Engineer: The target is a VWA domain-containing protein from Pseudoclavibacter: MPRPSLLFGDQLPHLQAFAASSGVVDCRAERPASLTMSARAFVVAIDLRTSSTPQTARRQLKAVLKDAVVEARRYGQFAHFIVVYAADATDRRLDSAAAGLAMRVHASLERELGESVDVVLLDVTGCESPEGLSRRLAAHIQRPAGTASDSALRWRDVEERSIAAAAMSDYF

The starting minibinder is: SPPTPEEQREYKRRLRRLVKRAKDKWRRESGGSFDPDDEDDDERFLRFVRRVKALVRAQRYERAIGLVLRYLA

Here is the predicted structure of the unmutated complex.
């Protein structure tokens, strides 16, 4: 049996197709008692749509990521750490902060796990296709770790391109 | 004269290797677990990476390489 993708965090409507897809274990409401300690991907959903300012949204994003990194260590040997977040509106400051956070999370996870992990923070503000998002995530999760290292992307960057292609274009 | 597409690809390949080395150095020196309240050292490194990306976007490859080599020294 292939290792599952684990979905934690908030109930985002953008993720309803991904949460229902094959190979995904939805842990957002309740963790299964017999959840394995081995996963292909660790996926965290963060709902920032109720944050009143970019500062508050950044602070919340940081706080949730700190907790998620701690929780992810319990599931070791995953190839992907993926954060999917949505805000009330697209915000360039939040996207820039996400780029810095992606680097810090990547460094922390590789130090703790001792293995390659690809880290992606994906801003899905304005995404109207849960099915399209599910396809992008599923395709990315199947890739081996170590090709992208860390990326912060917007839905617009992956609407017409794979996550991997978008990450390569943004980086160099 | 501006770099050819082939020269641009070679510059980018070299920069990817150098930036990976800079990230590895930063990881070794930064210490313990992820802490969102410990921003000063992280912010300096993030500013460095953003500056490298800006130079590459402007096709100032030699300047970008020099910046990363200075960090690695």
């Amino acid at each position: 049996m292939p290792r599952p993708s684990l979905l934690f965090g908030d109930q985002l409507p953008h993720l309803q197709a991904f949460a229902a897809s094959s190979g995904v274990v939805d842990c957002r409401a309740e963790r299964p008692a017999s959840l394995t300690m081995s996963a292909r991907a660790f996926v965290v959903a963060i709902d920032l749509r109720t944050s009143s300012t970019p500062q508050t949204a950044r602070r919340q994003l940081k706080a949730v990521l700190k907790d998620a990194v701690v929780e992810a260590r319990r599931y070791g040997q995953f190839a992907h750490f993926i954060v999917v977040y949505a805000a009330d509106a697209t915000d360039r400051r939040l996207d820039s902060a996400a780029a810095g956070l992606a680097m810090r999370v990547h460094a922390s996870l590789e130090r703790e796990l001792g293995e390659s992990v690809d880290v992606v923070l994906l801003d899905v503000t304005g995404c109207e296709s849960p099915e399209g998002l599910s396809r992008r995530l599923a395709a990315h999760i199947q890739r081996p770790a170590g090709t992208a290292s860390d990326s912060a992307l917007r839905w617009r960057d992956v609407e017409e391109r794979s996550i991997a292609a978008a990450a390569m274009s943004d980086y160099f | 004269s501006p770099p050819t597409p082939e020269e641009q690809r070679e510059y980018k390949r070299r920069l990817r290797r150098l930036v990976k080395r800079a990230k590895d150095k930063w990881r070794r020196e930064s210490g313990g677990s992820f802490d969102p309240d410990d921003e000063d050292d992280d912010e300096r490194f993030l500013r460095f990476v953003r500056r490298v990306k800006a130079l590459v976007r402007a096709q100032r490859y030699e300047r970008a390489i020099g910046l990363v080599l200075r960090y690695l020294a």

Analyst: Everything said here about structure and binding comes from computed predictions rather than measurements.

Engineer: What does E39Q, in a loop of the binder, do?

Analyst: E39Q ranks about the same as the start, which remains the baseline. Neither version can be placed reliably on the target, so there are no contacts from which to judge the loss of this negative charge.

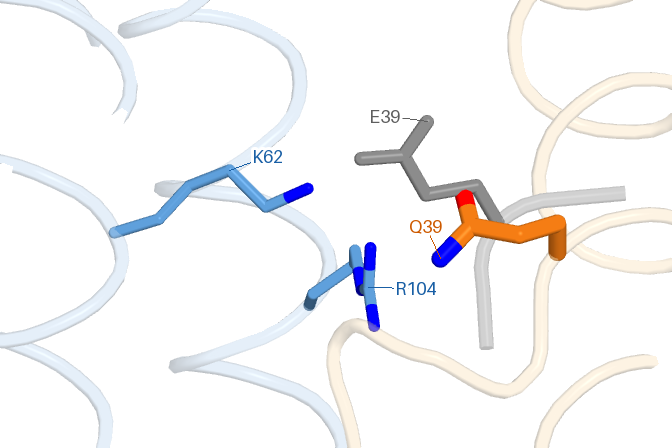
E39Q is shown with target K62 and R104, with the old side chain in gray, the new one in orange and target residues in blue. In every panel, a dashed line is a polar contact in that particular model; the text counts only contacts that most of the models share.

Engineer: What about R27F, in the binder's first helix?

Analyst: R27F is predicted to improve binding greatly and becomes the baseline. The binder now has a well-defined position, with F27 against target R104, A107 and S108. An aromatic ring probably suits this helical patch because it can cover alanine and the hydrocarbon stem of arginine, whereas R27 would bring like charges together.

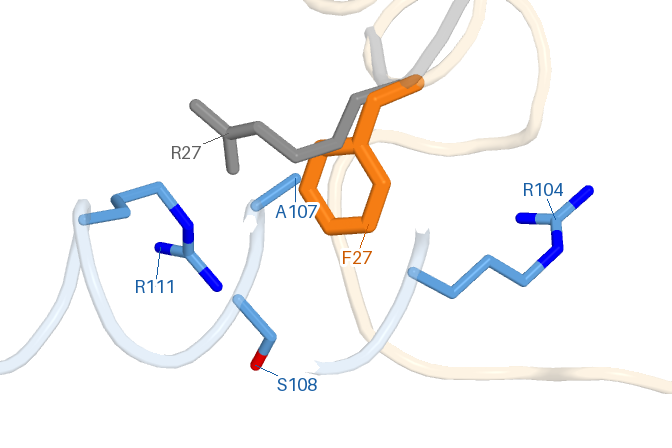
R27F is shown on superimposed binders with target R104, A107, S108 and R111.

Engineer: And R16H, earlier in that helix?

Analyst: R16H makes no appreciable difference, so R16 stays. Both side chains rest against target Y171 and F172. Histidine gives up a hydrogen bond to the F172 backbone, and binder K23 loses one to target S149, which suggests that neither bond is decisive here.

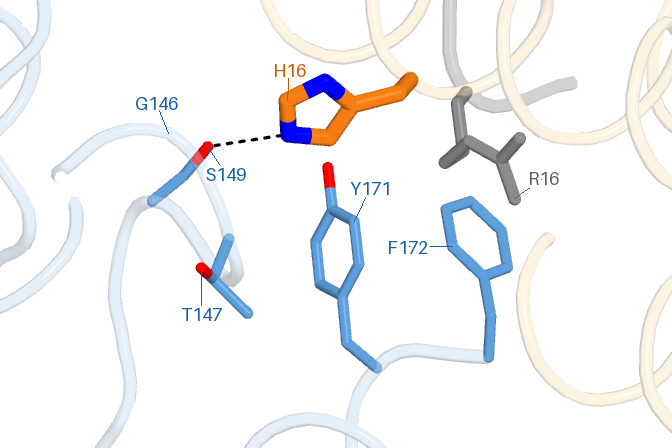
R16H is shown with target G146, T147, S149, Y171 and F172.

Engineer: How does the charge reversal R28D fare?

Analyst: The modelled interface improves with R28D, and it is carried forward. In the first helix, R28 has no consistent partner on the target, while D28 forms a salt bridge with target R111. Binder F27 also gains contact with R111, although binder K53 loses its salt bridge to target D170. Offering a basic patch the opposite charge is the likely benefit.

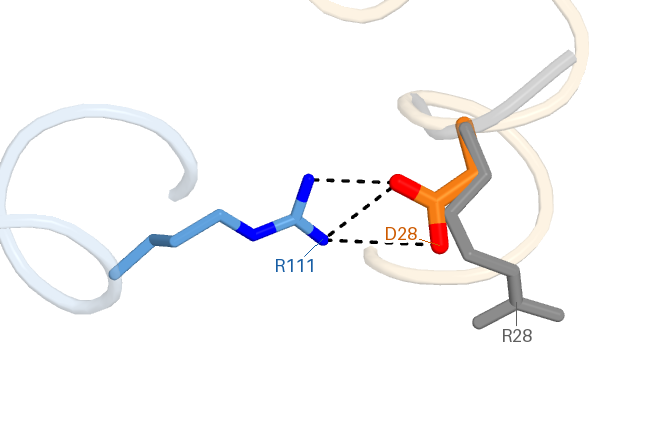
R28D is shown with target R111.

Engineer: What happens with F45M, in the binder's second helix?

Analyst: F45M ranks better and joins the baseline. Either residue lies against target M103, but elsewhere binder L15 now meets target F172 and binder D41 pairs with target R104. A hydrogen bond from binder K23 to target H106 disappears. Flexible methionine may let the surfaces settle together more easily than a rigid ring does.

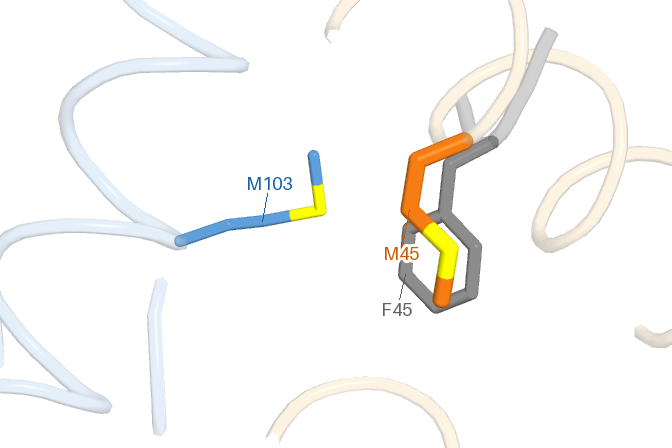
F45M is shown with target M103.

Engineer: Back in the first helix, what does D24E do?

Analyst: With D24E the ranking is essentially unchanged, and D24 is retained. Aspartate only grazes target A107 and R111, and the longer glutamate finds no lasting contact. Binder L15 loses touch with target F172, at no evident cost.

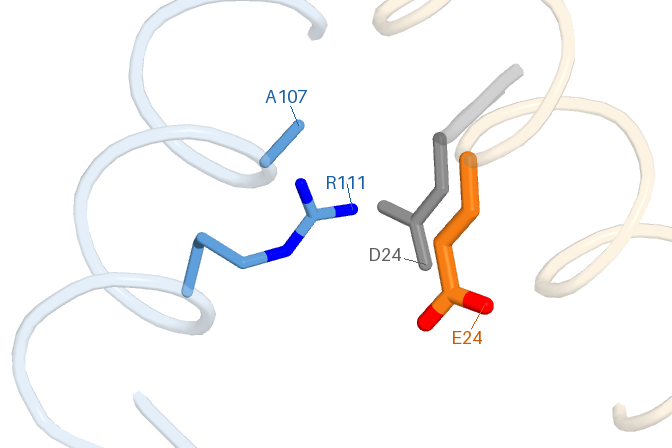
D24E is shown with target A107 and R111.

Engineer: And V19W, in the same helix?

Analyst: V19W is expected to hurt, so valine stays. Both residues contact target F172, so the extra bulk brings no new partner, and binder K53 stops packing against target D170. Tryptophan may crowd the end of the target chain.

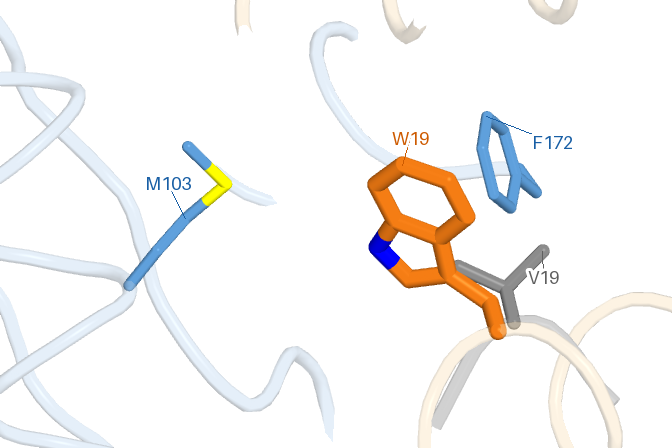
V19W is shown with target M103 and F172.

Engineer: What about D42F and L46T together, in the second helix?

Analyst: The D42F and L46T mutant ranks far better and becomes the baseline. Position 42 trades a salt bridge with target R104 for packing against K62, G100, L101 and R104. T46 keeps leucine's contacts with target S96 and A99, drops M103, and hydrogen-bonds to the backbone of S96 and G100.

Binder F34 also gains contact with target L101, while binder D40 and E43 form salt bridges with target R93 and R58, respectively. The ring plausibly fills space over the glycine while threonine anchors to the backbone, but their separate contributions are unknown.

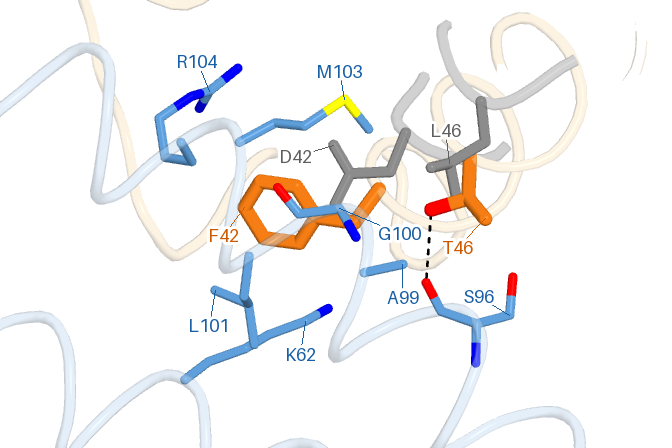
D42F and L46T are shown with target K62, S96, A99, G100, L101, M103 and R104.

Engineer: Further along that helix, how does K53L compare?

Analyst: K53L is predicted to impair binding severely and is not kept. In this baseline, lysine touches target D170 and F172, making both a salt bridge and a backbone hydrogen bond with D170. Leucine retains only F172. Binder W26 gains target G100, but binder E43 loses its bridge to target R58 and binder T46 its packing on target S96. Lysine's reach and charged tip both seem useful here.

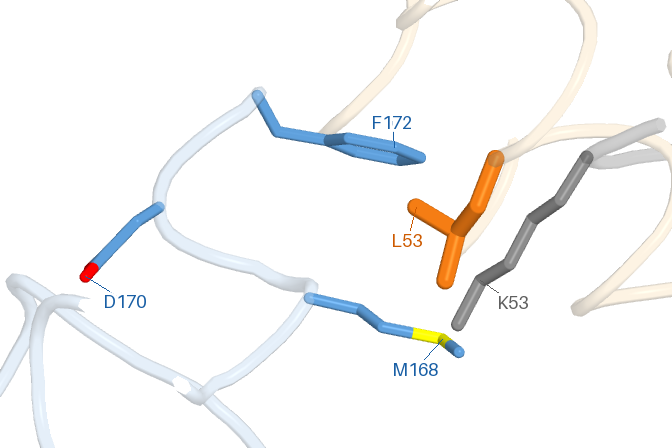
K53L is shown with target M168, D170 and F172.

Engineer: What does S30A, in the first helix, do?

Analyst: The modelled interface deteriorates sharply with S30A, so serine remains. Its hydroxyl hydrogen-bonds to target R104, which alanine merely brushes. Binder D24 and E43 also lose salt bridges to target R111 and R58, and binder F42 leaves target K62. That one hydrogen bond may help align a much wider surface.

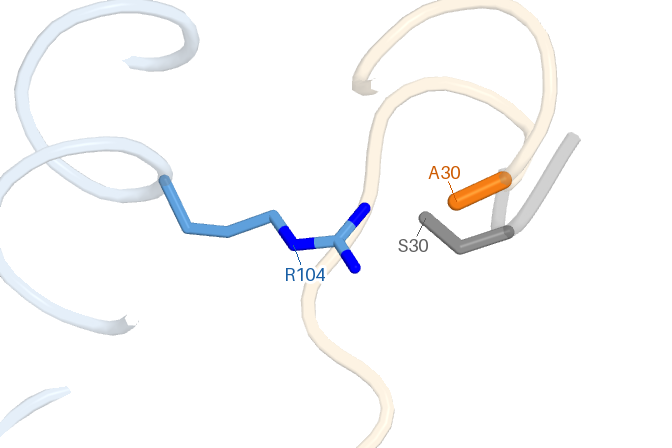
S30A is shown with target R104.

Engineer: And F27K?

Analyst: F27K ranks far worse, and the baseline keeps F27. The ring lies across target R104, A107, S108 and R111, whereas the lysine mutant has no dependable placement. Arginine here also leaves the starting binder unplaced, consistent with a patch that welcomes a nonpolar face and repels positive charge.

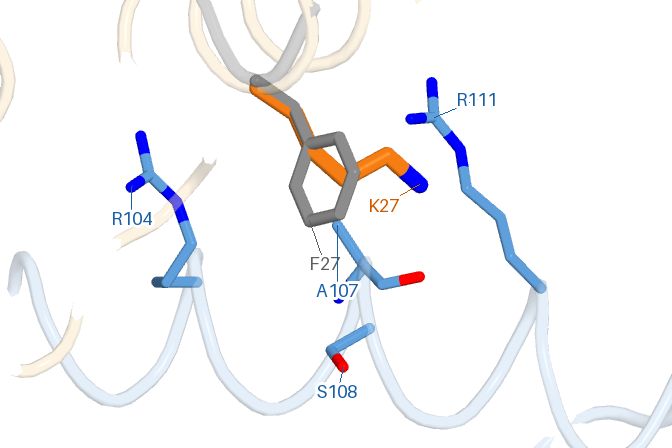
F27K is shown on superimposed binders with target R104, A107, S108 and R111.

Engineer: What about K23F in the first helix, combined with F34E in the loop?

Analyst: Together, K23F and F34E are expected to hurt badly, and neither is adopted. In the baseline, K23 touches target M103 and forms a salt bridge with D150. F34 nestles among target L65, K66, V69, L101, R104, V105 and S108. The mutant's position is too uncertain to assign contacts. Losing the bridge, putting a charge in a largely nonpolar pocket, or both could be responsible.

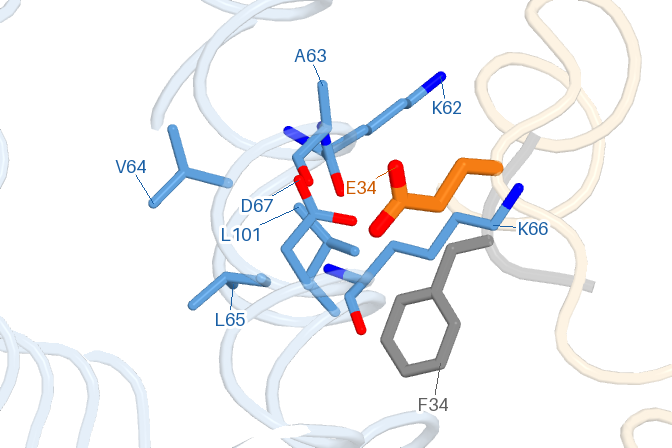
F34E is shown on superimposed binders with target residues including K62, L65, K66 and L101.

Engineer: How does F34Y fare by itself?

Analyst: F34Y ranks far worse, so F34 stays. Tyrosine adds only a hydroxyl, yet the binder can no longer be positioned with confidence. The pocket between the target's helices may lack either room or a hydrogen-bond partner for that group, though there are no mutant contacts to confirm this.

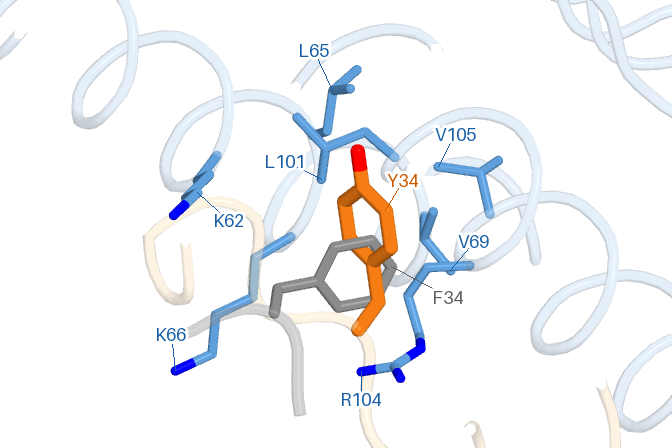
F34Y is shown on superimposed binders with target K62, L65, K66, V69, L101, R104 and V105.

Engineer: What happens with F42W and E43W, in the second helix?

Analyst: Predicted binding is greatly impaired by F42W with E43W, and the baseline stands. W42 keeps target G100, L101 and R104 but loses K62. W43 still touches target R93 and S96, but lacks glutamate's contact with A97 and its salt bridges to R58 and R93.

Binder D40 also loses its bridge to R93, and binder T46 both hydrogen bonds to the target backbone, while binder R50 gains one to target S96. Excess bulk and lost charge are both plausible causes, and this mutant cannot separate them.

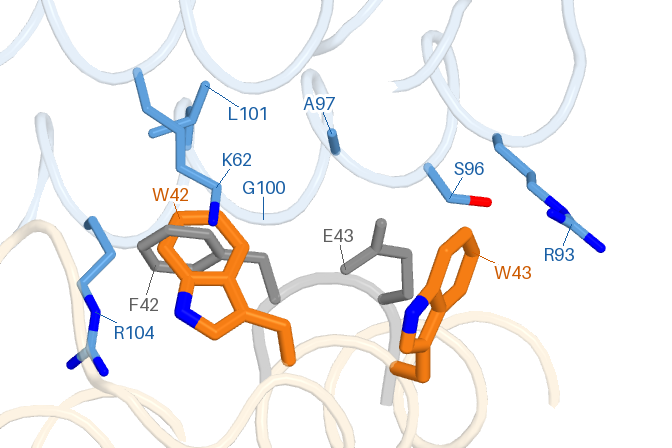
F42W and E43W are shown with target K62, R93, S96, A97, G100, L101 and R104.

Engineer: And T46Y with R50T, in the same helix?

Analyst: The modelled interface deteriorates with T46Y and R50T, so neither is kept. Y46 still contacts target S96 and A99 but lacks threonine's backbone hydrogen bonds. R50 only skims target D95, S96 and A99, and T50 has no stable contact. Binder E39 gains a salt bridge to target R93, while binder E43 and K53 lose theirs to target R58 and D170. Tyrosine may hold its hydroxyl too far out, though R50T could also contribute.

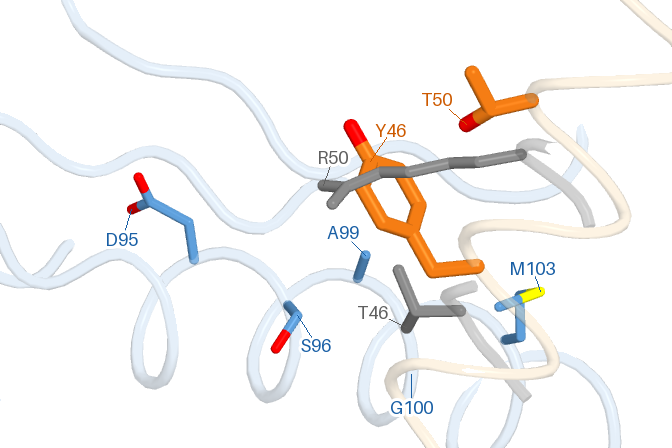
T46Y and R50T are shown with target D95, S96, A99, G100 and M103.

Engineer: Which design ranks best overall?

Analyst: The one carrying R27F, R28D, D42F, F45M and L46T ranks far better than the start and has a confidently predicted interface. Its sequence is: SPPTPEEQREYKRRLRRLVKRAKDKWFDESGGSFDPDDEDDFERMTRFVRRVKALVRAQRYERAIGLVLRYLA

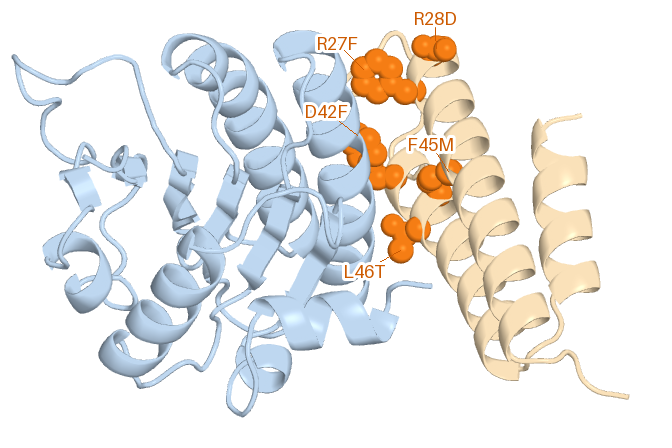
The final complex is shown with the target in pale blue, the binder in pale orange and the side chains that differ from the start as orange spheres.

Engineer: What does this target want from a binder?

Analyst: The predictions favor phenylalanines at binder positions 27, 34 and 42, gathered around target R104, with methionine at 45 against target M103. Around that core, they favor acidic side chains facing the target's arginines: D28 toward R111, and D40 and E43 toward R93, with E43 also reaching R58.

Small hydroxyl-bearing residues suit position 30, which bonds to target R104, and apparently 46, which bonds to the target backbone. The evidence for 42, 43 and 46 comes only from paired substitutions, and that for 40 from contacts alone. At the target's tail, lysine is preferred at binder position 53 to engage D170.

The models disfavor positive charge at 27, alanine at 30, tyrosine at 34, leucine at 53, and bulky tryptophan at 19 or at 42 and 43 together.